User: The target is DUF7355 domain-containing protein.

Target sequence: MFPTYSEIVKVVFSQIVSDYLYESVDVSTELKVHGRLSAILEIMFPDAVDAITVQLTPGAAFAIVPFKIDNRILAISCKMDFQKQTVVVEAI

Starting nanobody binder, numbered sequentially along the chain: QVQLQESGGGLVQPGGSLRLSCAASGFTFSLKDLYWVRQAPEKGLEWVSTISYDDSKTYYKDSVKGRFTVSRDNAKNTLYLQMNSLKPEDAAQYYCARYMFDPDLFPAFLYRGQGTQVTVSS

In silico complex, binder last:
Amino acid sequence: MFPTYSEIVKVVFSQIVSDYLYESVDVSTELKVHGRLSAILEIMFPDAVDAITVQLTPGAAFAIVPFKIDNRILAISCKMDFQKQTVVVEAI
Amino acid sequence: QVQLQESGGGLVQPGGSLRLSCAASGFTFSLKDLYWVRQAPEKGLEWVSTISYDDSKTYYKDSVKGRFTVSRDNAKNTLYLQMNSLKPEDAAQYYCARYMFDPDLFPAFLYRGQGTQVTVSS
């Protein structure tokens, strides 16, 4: 059984980052991606999602979506390759 | 390279207070969310608190809310944890941590320092 956190995060991350494929790689774009990702996931998982991290590089977007589960953090690591537009996620 | 060094631990009586510090170097501190985690003997690593990079959001595990306060001073590259009303169950090795990524590696990982011991005597 796949974790539902990873699959949902993958879809949301993919859709949001795809809107910024042609934007400048800078702090302003990072904050926009961060804001949209946080808003959606905090609505979907109230009280479970911790501080989300987003980092853009010229070749890829990265995110870390941490979930509080039973006094621990389950973090979903995300990467989107801008050229191939492929997305990978992994729980860590 | 990346270094996180915790300090400020010690022995305190129940109900007492301690302030932990974490000195950071080797990265752009002001752009990183930071974590406090702890480990008691024979227990796994336990999340305690998170503070966002711009310190606009703070998060706490339920059992420490109202007693612990996380803060950061981005000018001094230092993370803090003020611990008040300490209980025996708070005794642990405390670590500051950050997620790291390497463009050549996936997934990201949680990097932590050597830790500082907090002991609460009864």
């Amino acid at each position: 059984m796949f974790p539902t956190y990873s699959e949902i995060v993958k879809v949301v991350f993919s859709q949001i980052v795809s809107d910024y494929l042609y934007e400048s790689v800078d702090v302003s774009t990072e904050l926009k991606v961060h804001g949209r990702l946080s808003a959606i996931l905090e609505i979907m998982f109230p009280d479970a999602v911790d501080a989300i991290t987003v980092q853009l590089t010229p070749g890829a977007a990265f995110a870390i979506v941490p979930f509080k589960i039973d006094n621990r953090i389950l973090a979903i690591s995300c990467k989107m390759d801008f050229q191939k537009q492929t997305v990978v996620v992994e729980a860590i | 390279q990346v270094q996180l060094q915790e300090s400020g631990g010690g022995l305190v009586q129940p109900g007492g207070s301690l302030r932990l510090s974490c000195a950071a170097s080797g990265f752009t501190f002001s752009l990183k969310d930071l974590y406090w985690v702890r480990q008691a003997p024979e227990k796994g690593l336990e999340w305690v608190s998170t503070i966002s990079y711009d310190d606009s959001k703070t998060y706490y595990k339920d059992s420490v809310k109202g007693r612990f306060t996380v803060s950061r001073d981005n000018a001094k590259n230092t993370l803090y944890l003020q611990m008040n009303s300490l209980k025996p169950e708070d005794a642990a090795q405390y670590y500051c941590a950050r997620y790291m990524f390497d463009p050549d590696l996936f997934p990201a990982f949680l990097y932590r320092g050597q830790g500082t011991q907090v002991t609460v005597s009864s």

Expert: All structures and outcomes here are computed rather than measured, with each effect drawn from comparing predicted interfaces.

User: Is the binder's Y99W variant expected to bind worse than the starting design, our reference?

Expert: Yes, it is predicted to bind worse. Y99, in the binder's CDR3 loop, rests against target I64, A75 and I92. With tryptophan there is no reliable docked arrangement, so it is only an inference that the larger ring suits this hydrophobic patch less well.

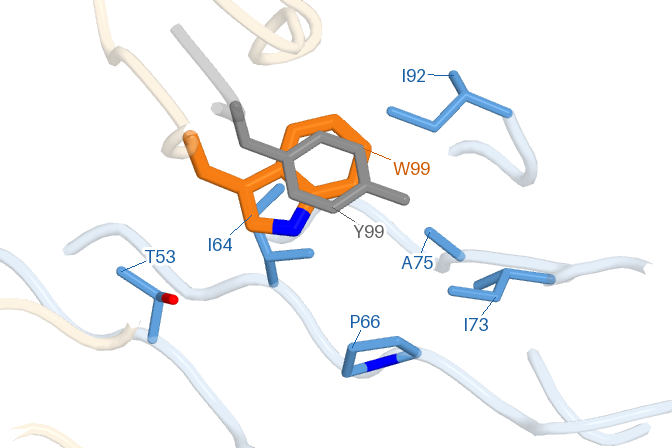
Y99W near target I64, A75 and I92, with the old side chain gray, the new one orange and target residues blue. Throughout, dashed lines are the polar contacts of just the one model drawn; some don't hold up in repeat predictions, and the text doesn't count them.

User: If we swap in D33S+Y99W+P107D, does the predicted hold change?

Expert: Yes, the binder is predicted to lose hold. Its D33, in CDR1, touches target A51 and hydrogen-bonds to T53, while P107 in CDR3 meets target E90 and I92. The variant cannot be placed with confidence, and neither added mutation can be judged apart from Y99W.

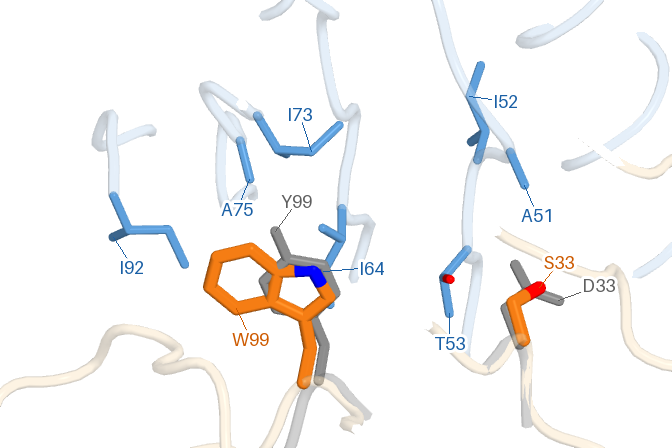
Y99W and D33S laid onto the reference pose, near target A51, T53, I64 and I92.

User: True or false: F101W is predicted to bind less tightly than the reference.

Expert: True, as modelled. F101 in CDR3 lies against target Q55 and F62. Tryptophan may be too bulky there, though its placement is too uncertain to tell.

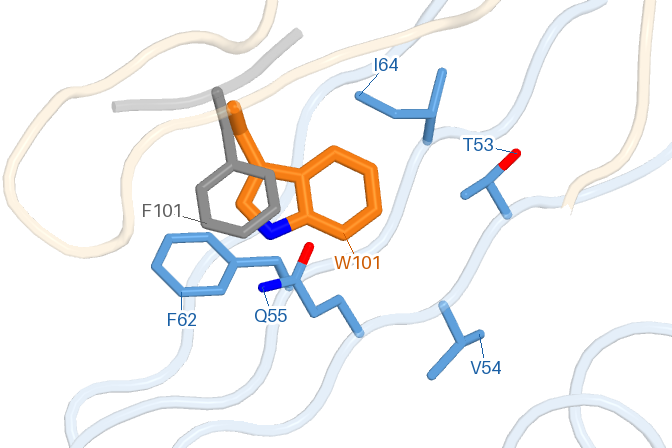
F101W beside target T53, Q55, F62 and I64.

User: Gain, loss or no change from F106W?

Expert: A predicted loss. F106 in CDR3 spans two stretches of target strand, S77 to K79 and V88 to E90. The variant has no trustworthy pose, but a single ring may fit that surface better than a double one.

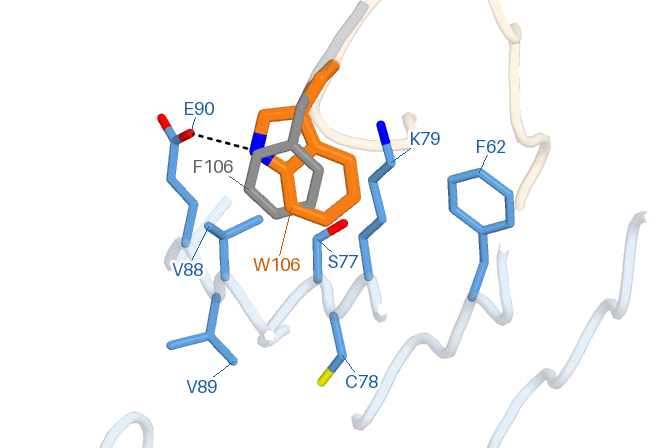
F106W with target S77 to K79 and V88 to E90.

User: Would one expect F101T to do less well than the reference?

Expert: Yes, weaker binding is predicted, with no dependable structure of the complex. Small, polar threonine probably cannot cover target Q55 and F62 as the phenyl ring does.

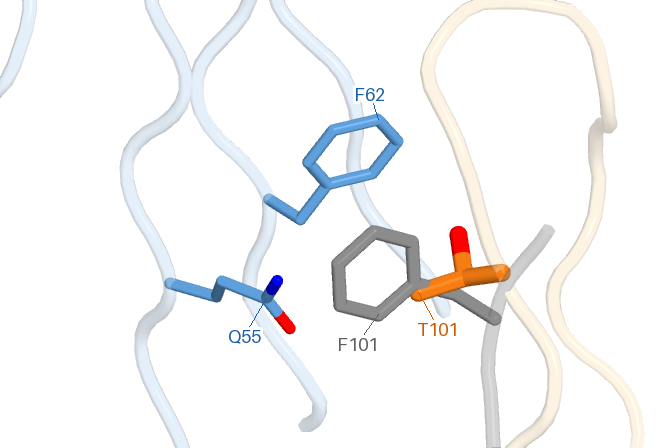
F101T with target Q55 and F62.

User: Is Y99F something I'd regret ordering?

Expert: Probably; predicted binding gets worse. Phenylalanine keeps the ring that meets target I64, A75 and I92 and drops only the hydroxyl. Those contacts do not explain the loss, and the variant's docking is uncertain.

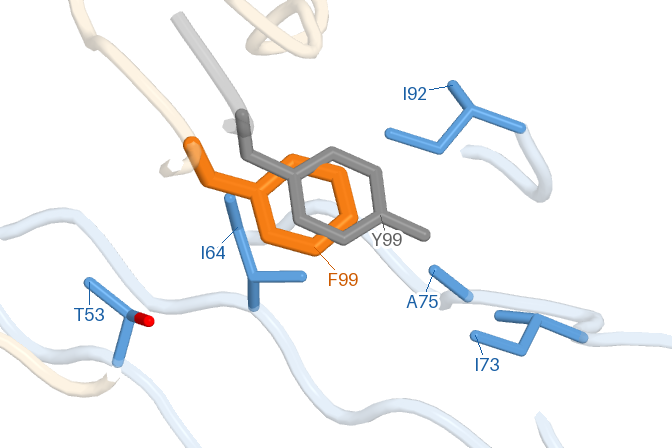
Y99F near target T53, I64, A75 and I92.

User: Is F101L expected to bind worse than the reference?

Expert: Yes, the prediction is worse, again without a settled pose. Leucine is hydrophobic but not flat, which suggests that target Q55 and F62 prefer the shape of a phenyl ring.

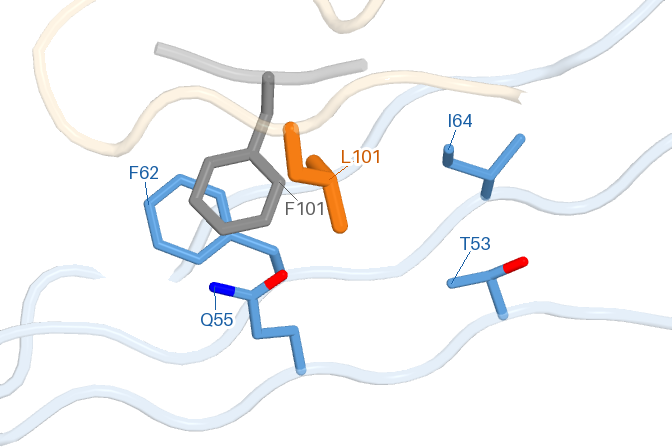
F101L beside target Q55, F62 and I64.

User: If we swap in D33G, does the modelled hold differ?

Expert: Yes, the binder is predicted to hold on far better, and this variant becomes the reference. Glycine gives up the aspartate's hydrogen bond to target T53 and only grazes T53 and A51. Elsewhere, binder K32, Y35 and W47 gain contacts with target T53, I73 and N71, respectively, while binder T50 leaves target D50 and binder Y53 leaves target L31. Removing a charged side chain may let CDR1 settle against the target's strand.

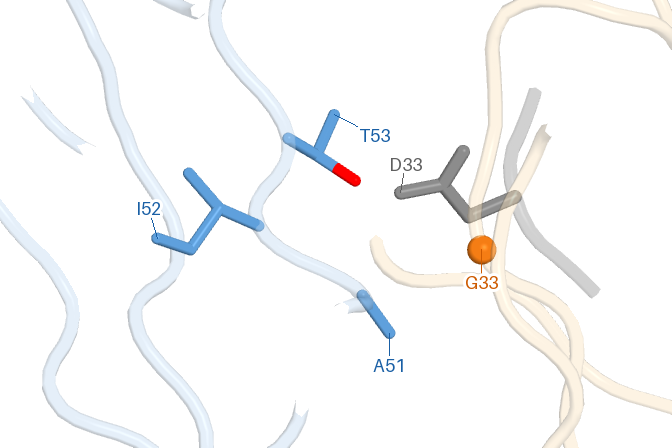
D33G next to target A51, I52 and T53.

User: True or false: K32Y+L34M+Y59L is predicted to bind less tightly than this reference.

Expert: True, in the prediction. Binder Y32 keeps the lysine's contact with target T53 and adds a hydrogen bond to Q55. Position 34 has no consistent target contact either way. In CDR2, Y59 touches target V49 and hydrogen-bonds to the D50 backbone, whereas L59 only leans on D50 and K68. That lost bond may matter, but this variant cannot separate the three mutations.

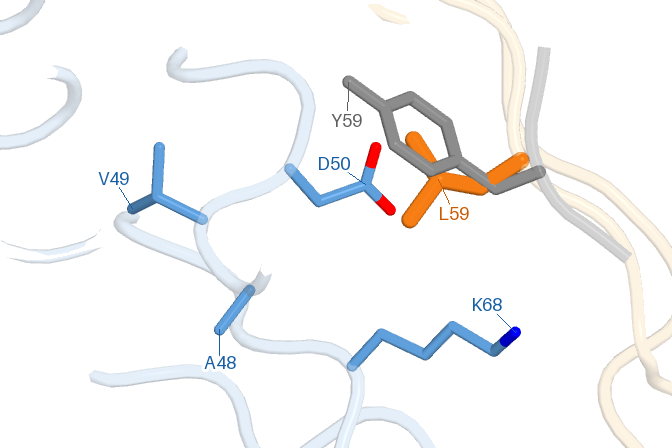
Y59L near target A48, V49, D50 and K68.

User: Gain, loss or no change from L31Y+Y99W+L105E?

Expert: A computed loss. Binder position 31 still touches the target's own L31, W99 still meets target I64, A75 and I92, and position 105 makes no lasting contact before or after. Binder K32 and S52 lose touch with target T53 and D50, respectively. No single mutation can be blamed, although Y99W alone also hurts the starting design.

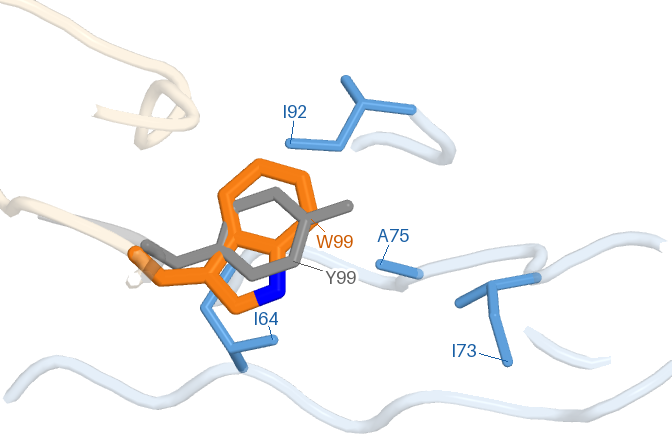
Y99W among target I64, I73, A75 and I92.

User: Would one expect Y59L alone to do less well than the reference?

Expert: Yes, weaker binding is expected. Leucine touches target D50 but loses the tyrosine's bond to that backbone and its contact with V49. Binder K32, Y35 and S52 also lose contacts. Binder T50 regains target D50 and binder L31 reaches target V27, apparently without making up the difference.

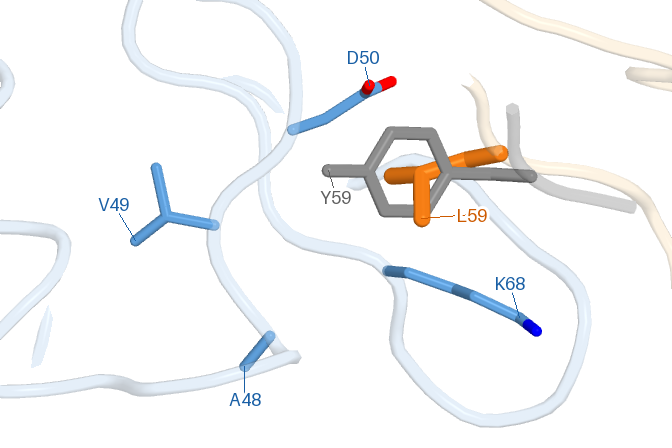
Y59L beside target V49, D50 and K68.

User: Would I regret ordering K32Y?

Expert: Not really; predicted binding is about the same, and the reference keeps K32. Tyrosine stays against target T53 and adds a hydrogen bond to Q55, while binder L31 gains target V27 and binder S52 loses target D50. An extra hydrogen bond need not bring a net gain, since its partners must give up bonds to water.

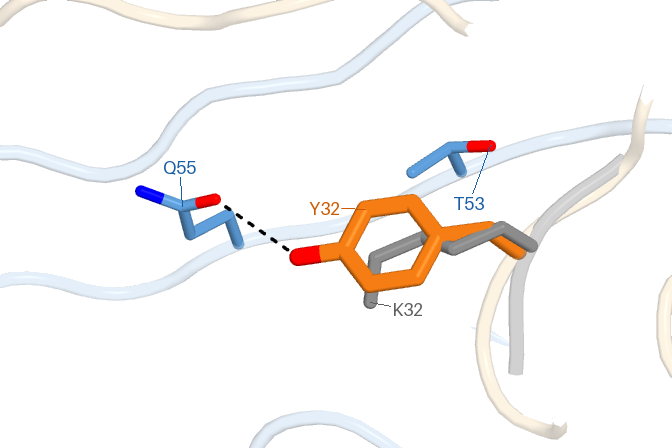
K32Y with target T53 and Q55.

User: With G33 in place, is F101L expected to bind worse than the reference?

Expert: Yes, it is predicted to be far worse. Here F101 covers target T53, Q55, F62, A63 and I64. Leucine loses T53, the binder shifts, and its Y35 and S52 part from target I73 and D50. The phenyl ring seems to help set how the whole nanobody sits.

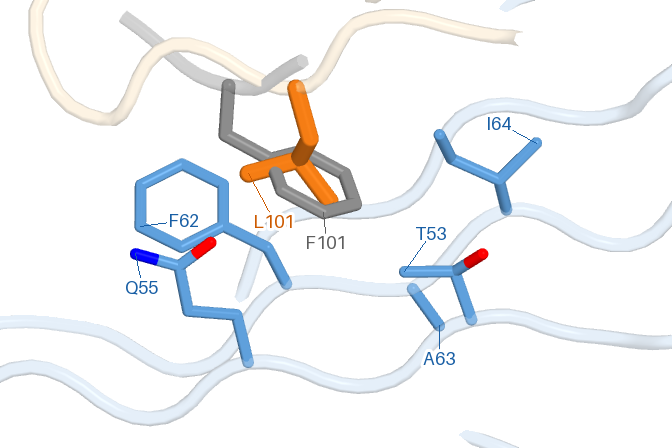
F101L against target T53, Q55, F62, A63 and I64.

User: If we swap in D55G+T58N+Y59L, does the predicted hold change?

Expert: Yes, it is predicted to hold on better, and all three mutations join D33G in the reference. Binder position 55 has no stable contact either way, N58 now brushes target D50, and L59 rests on D50 in place of the tyrosine's backbone bond. The G33 backbone gains a hydrogen bond to target T53, binder T50 gains one to target D50, and binder Y35 moves from target I73 to P66.

Binder D54 also no longer sits near the like-charged target D50, though that happens in variants that do not improve too. Since Y59L alone is a loss, the benefit presumably needs D55G, T58N or both, perhaps through a reshaped CDR2.

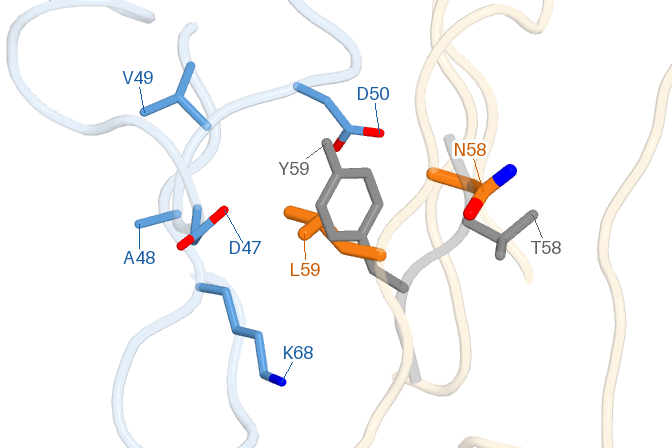
Y59L and T58N near target D47 to D50 and K68.

User: True or false: F106R is predicted to bind less tightly than the updated reference.

Expert: True, and the predicted loss is large. F106 lies across target S77 to K79 and V88 to E90, whereas the arginine variant finds no convincing placement. Even with target E90 nearby, a flexible charged chain seems a poor substitute for the ring.

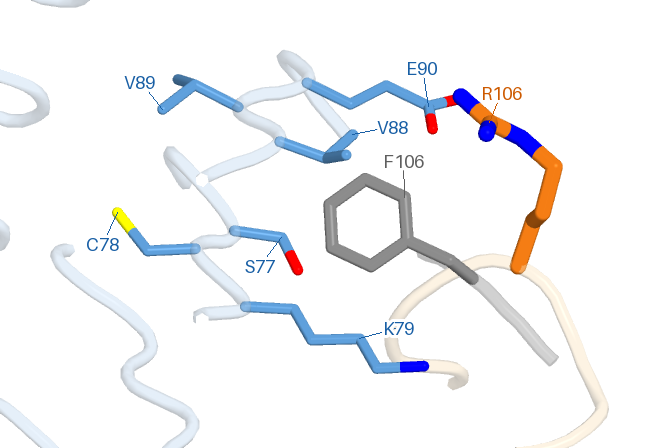
F106R near target S77, K79, V88 and E90.

User: Gain, loss or no change from L34M?

Expert: A predicted gain, and M34 is carried into the reference. Binder L34 has no regular target contact, and methionine only skims target A51. Binder L59 gains target A48 and V49, while F101 loses target T53. The effect is probably indirect, perhaps through repacking beneath the binder's loops.

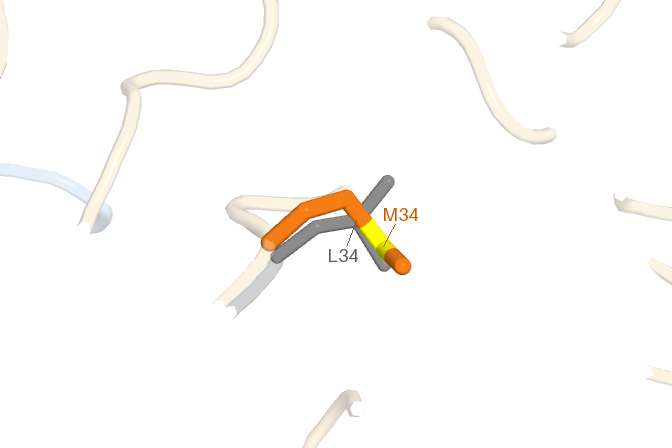
L34M, with no target residue close enough to be drawn.

User: Would one expect F106W to do less well than this reference?

Expert: Yes, far weaker binding is predicted. Tryptophan touches the same target residues as phenylalanine and adds a hydrogen bond to E90. However, binder K32 loses target T53, and the backbones of G33 and N58 lose their bonds to target T53 and D50. The larger ring may nudge the other loops out of position.

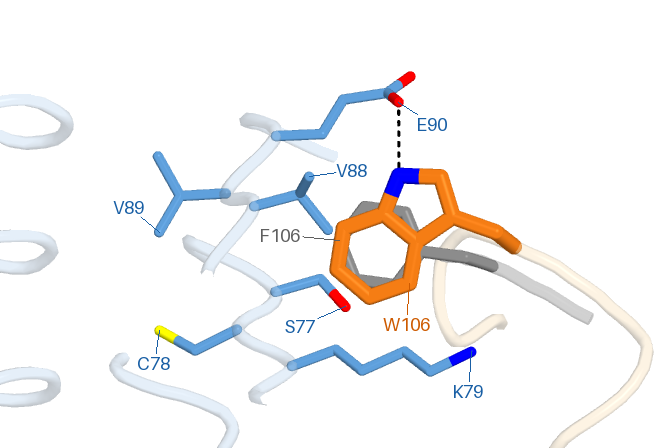
F106W against target S77 to K79 and V88 to E90.

User: Is G33Y+T50N+Y53F something I'd regret ordering?

Expert: Probably; predicted binding gets far worse. In the reference, G33 bonds through its backbone to target T53, T50 bonds to target D50 and touches I73, and Y53 meets target H34. The variant has no reliable pose. Crowding at position 33 is plausible, but the mutations are not tested separately.

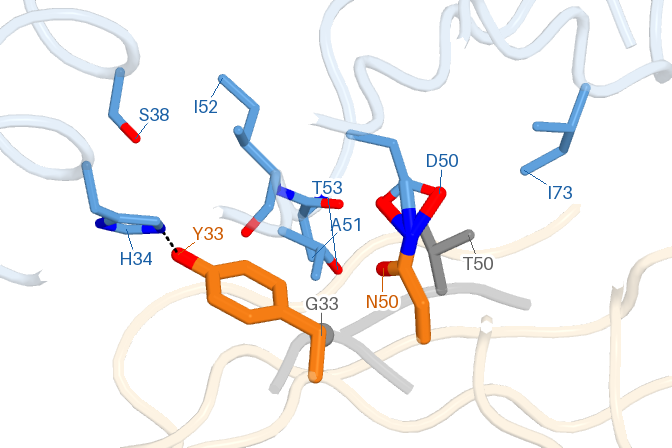
G33Y and T50N near target D50, A51, T53 and I73.

User: Is G33L+Y53T+Y99S expected to bind worse than the reference?

Expert: Yes, far worse in the prediction, with its docking unresolved. It adds bulk where binder G33 meets target T53, and removes the rings that lie on target H34 and on I64, A75 and I92. Any of these changes could contribute.

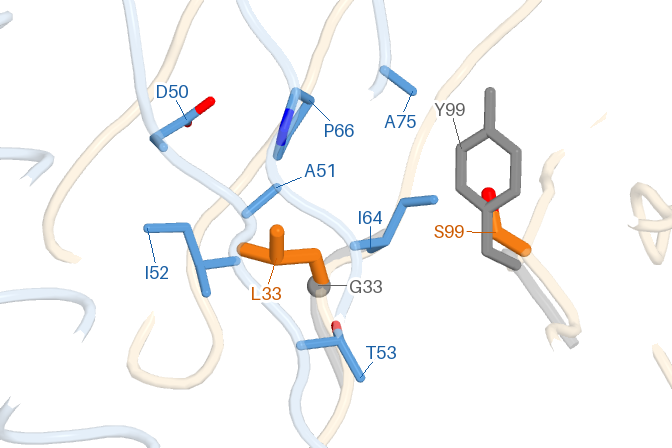
Y99S and G33L laid onto the reference pose, near target A51, T53, I64 and A75.

User: Which design comes out best?

Expert: The one carrying D33G+L34M+D55G+T58N+Y59L, which has a confidently modelled interface and is predicted to bind far better than the start.

Its sequence: QVQLQESGGGLVQPGGSLRLSCAASGFTFSLKGMYWVRQAPEKGLEWVSTISYDGSKNLYKDSVKGRFTVSRDNAKNTLYLQMNSLKPEDAAQYYCARYMFDPDLFPAFLYRGQGTQVTVSS

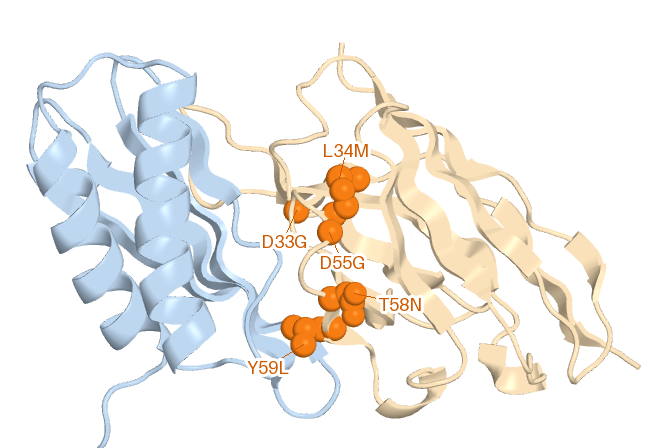
The whole final complex, with the target pale blue, the binder pale orange and side chains that differ from the start as orange spheres.

User: What does this target want from a binder?

Expert: The predictions favor three CDR3 rings on the target's strands: Y99 on I64, A75 and I92; F101 on Q55 and F62 to I64; and F106 across S77 to K79 and V88 to E90. In CDR1 they favor glycine at 33, whose backbone bonds to target T53, and methionine at 34. In CDR2 they favor G55, N58 and L59 as a set, with the last two meeting the target's A48 to D50 loop. Framework W47 and D62 also engage target K68 and N71, though no variant tests them.

The predictions argue against tryptophan at any of the three ring positions, phenylalanine at 99, leucine or threonine at 101, arginine at 106, and Y59L on its own. They also disfavor aspartate at 33 and, less certainly, bulky side chains there.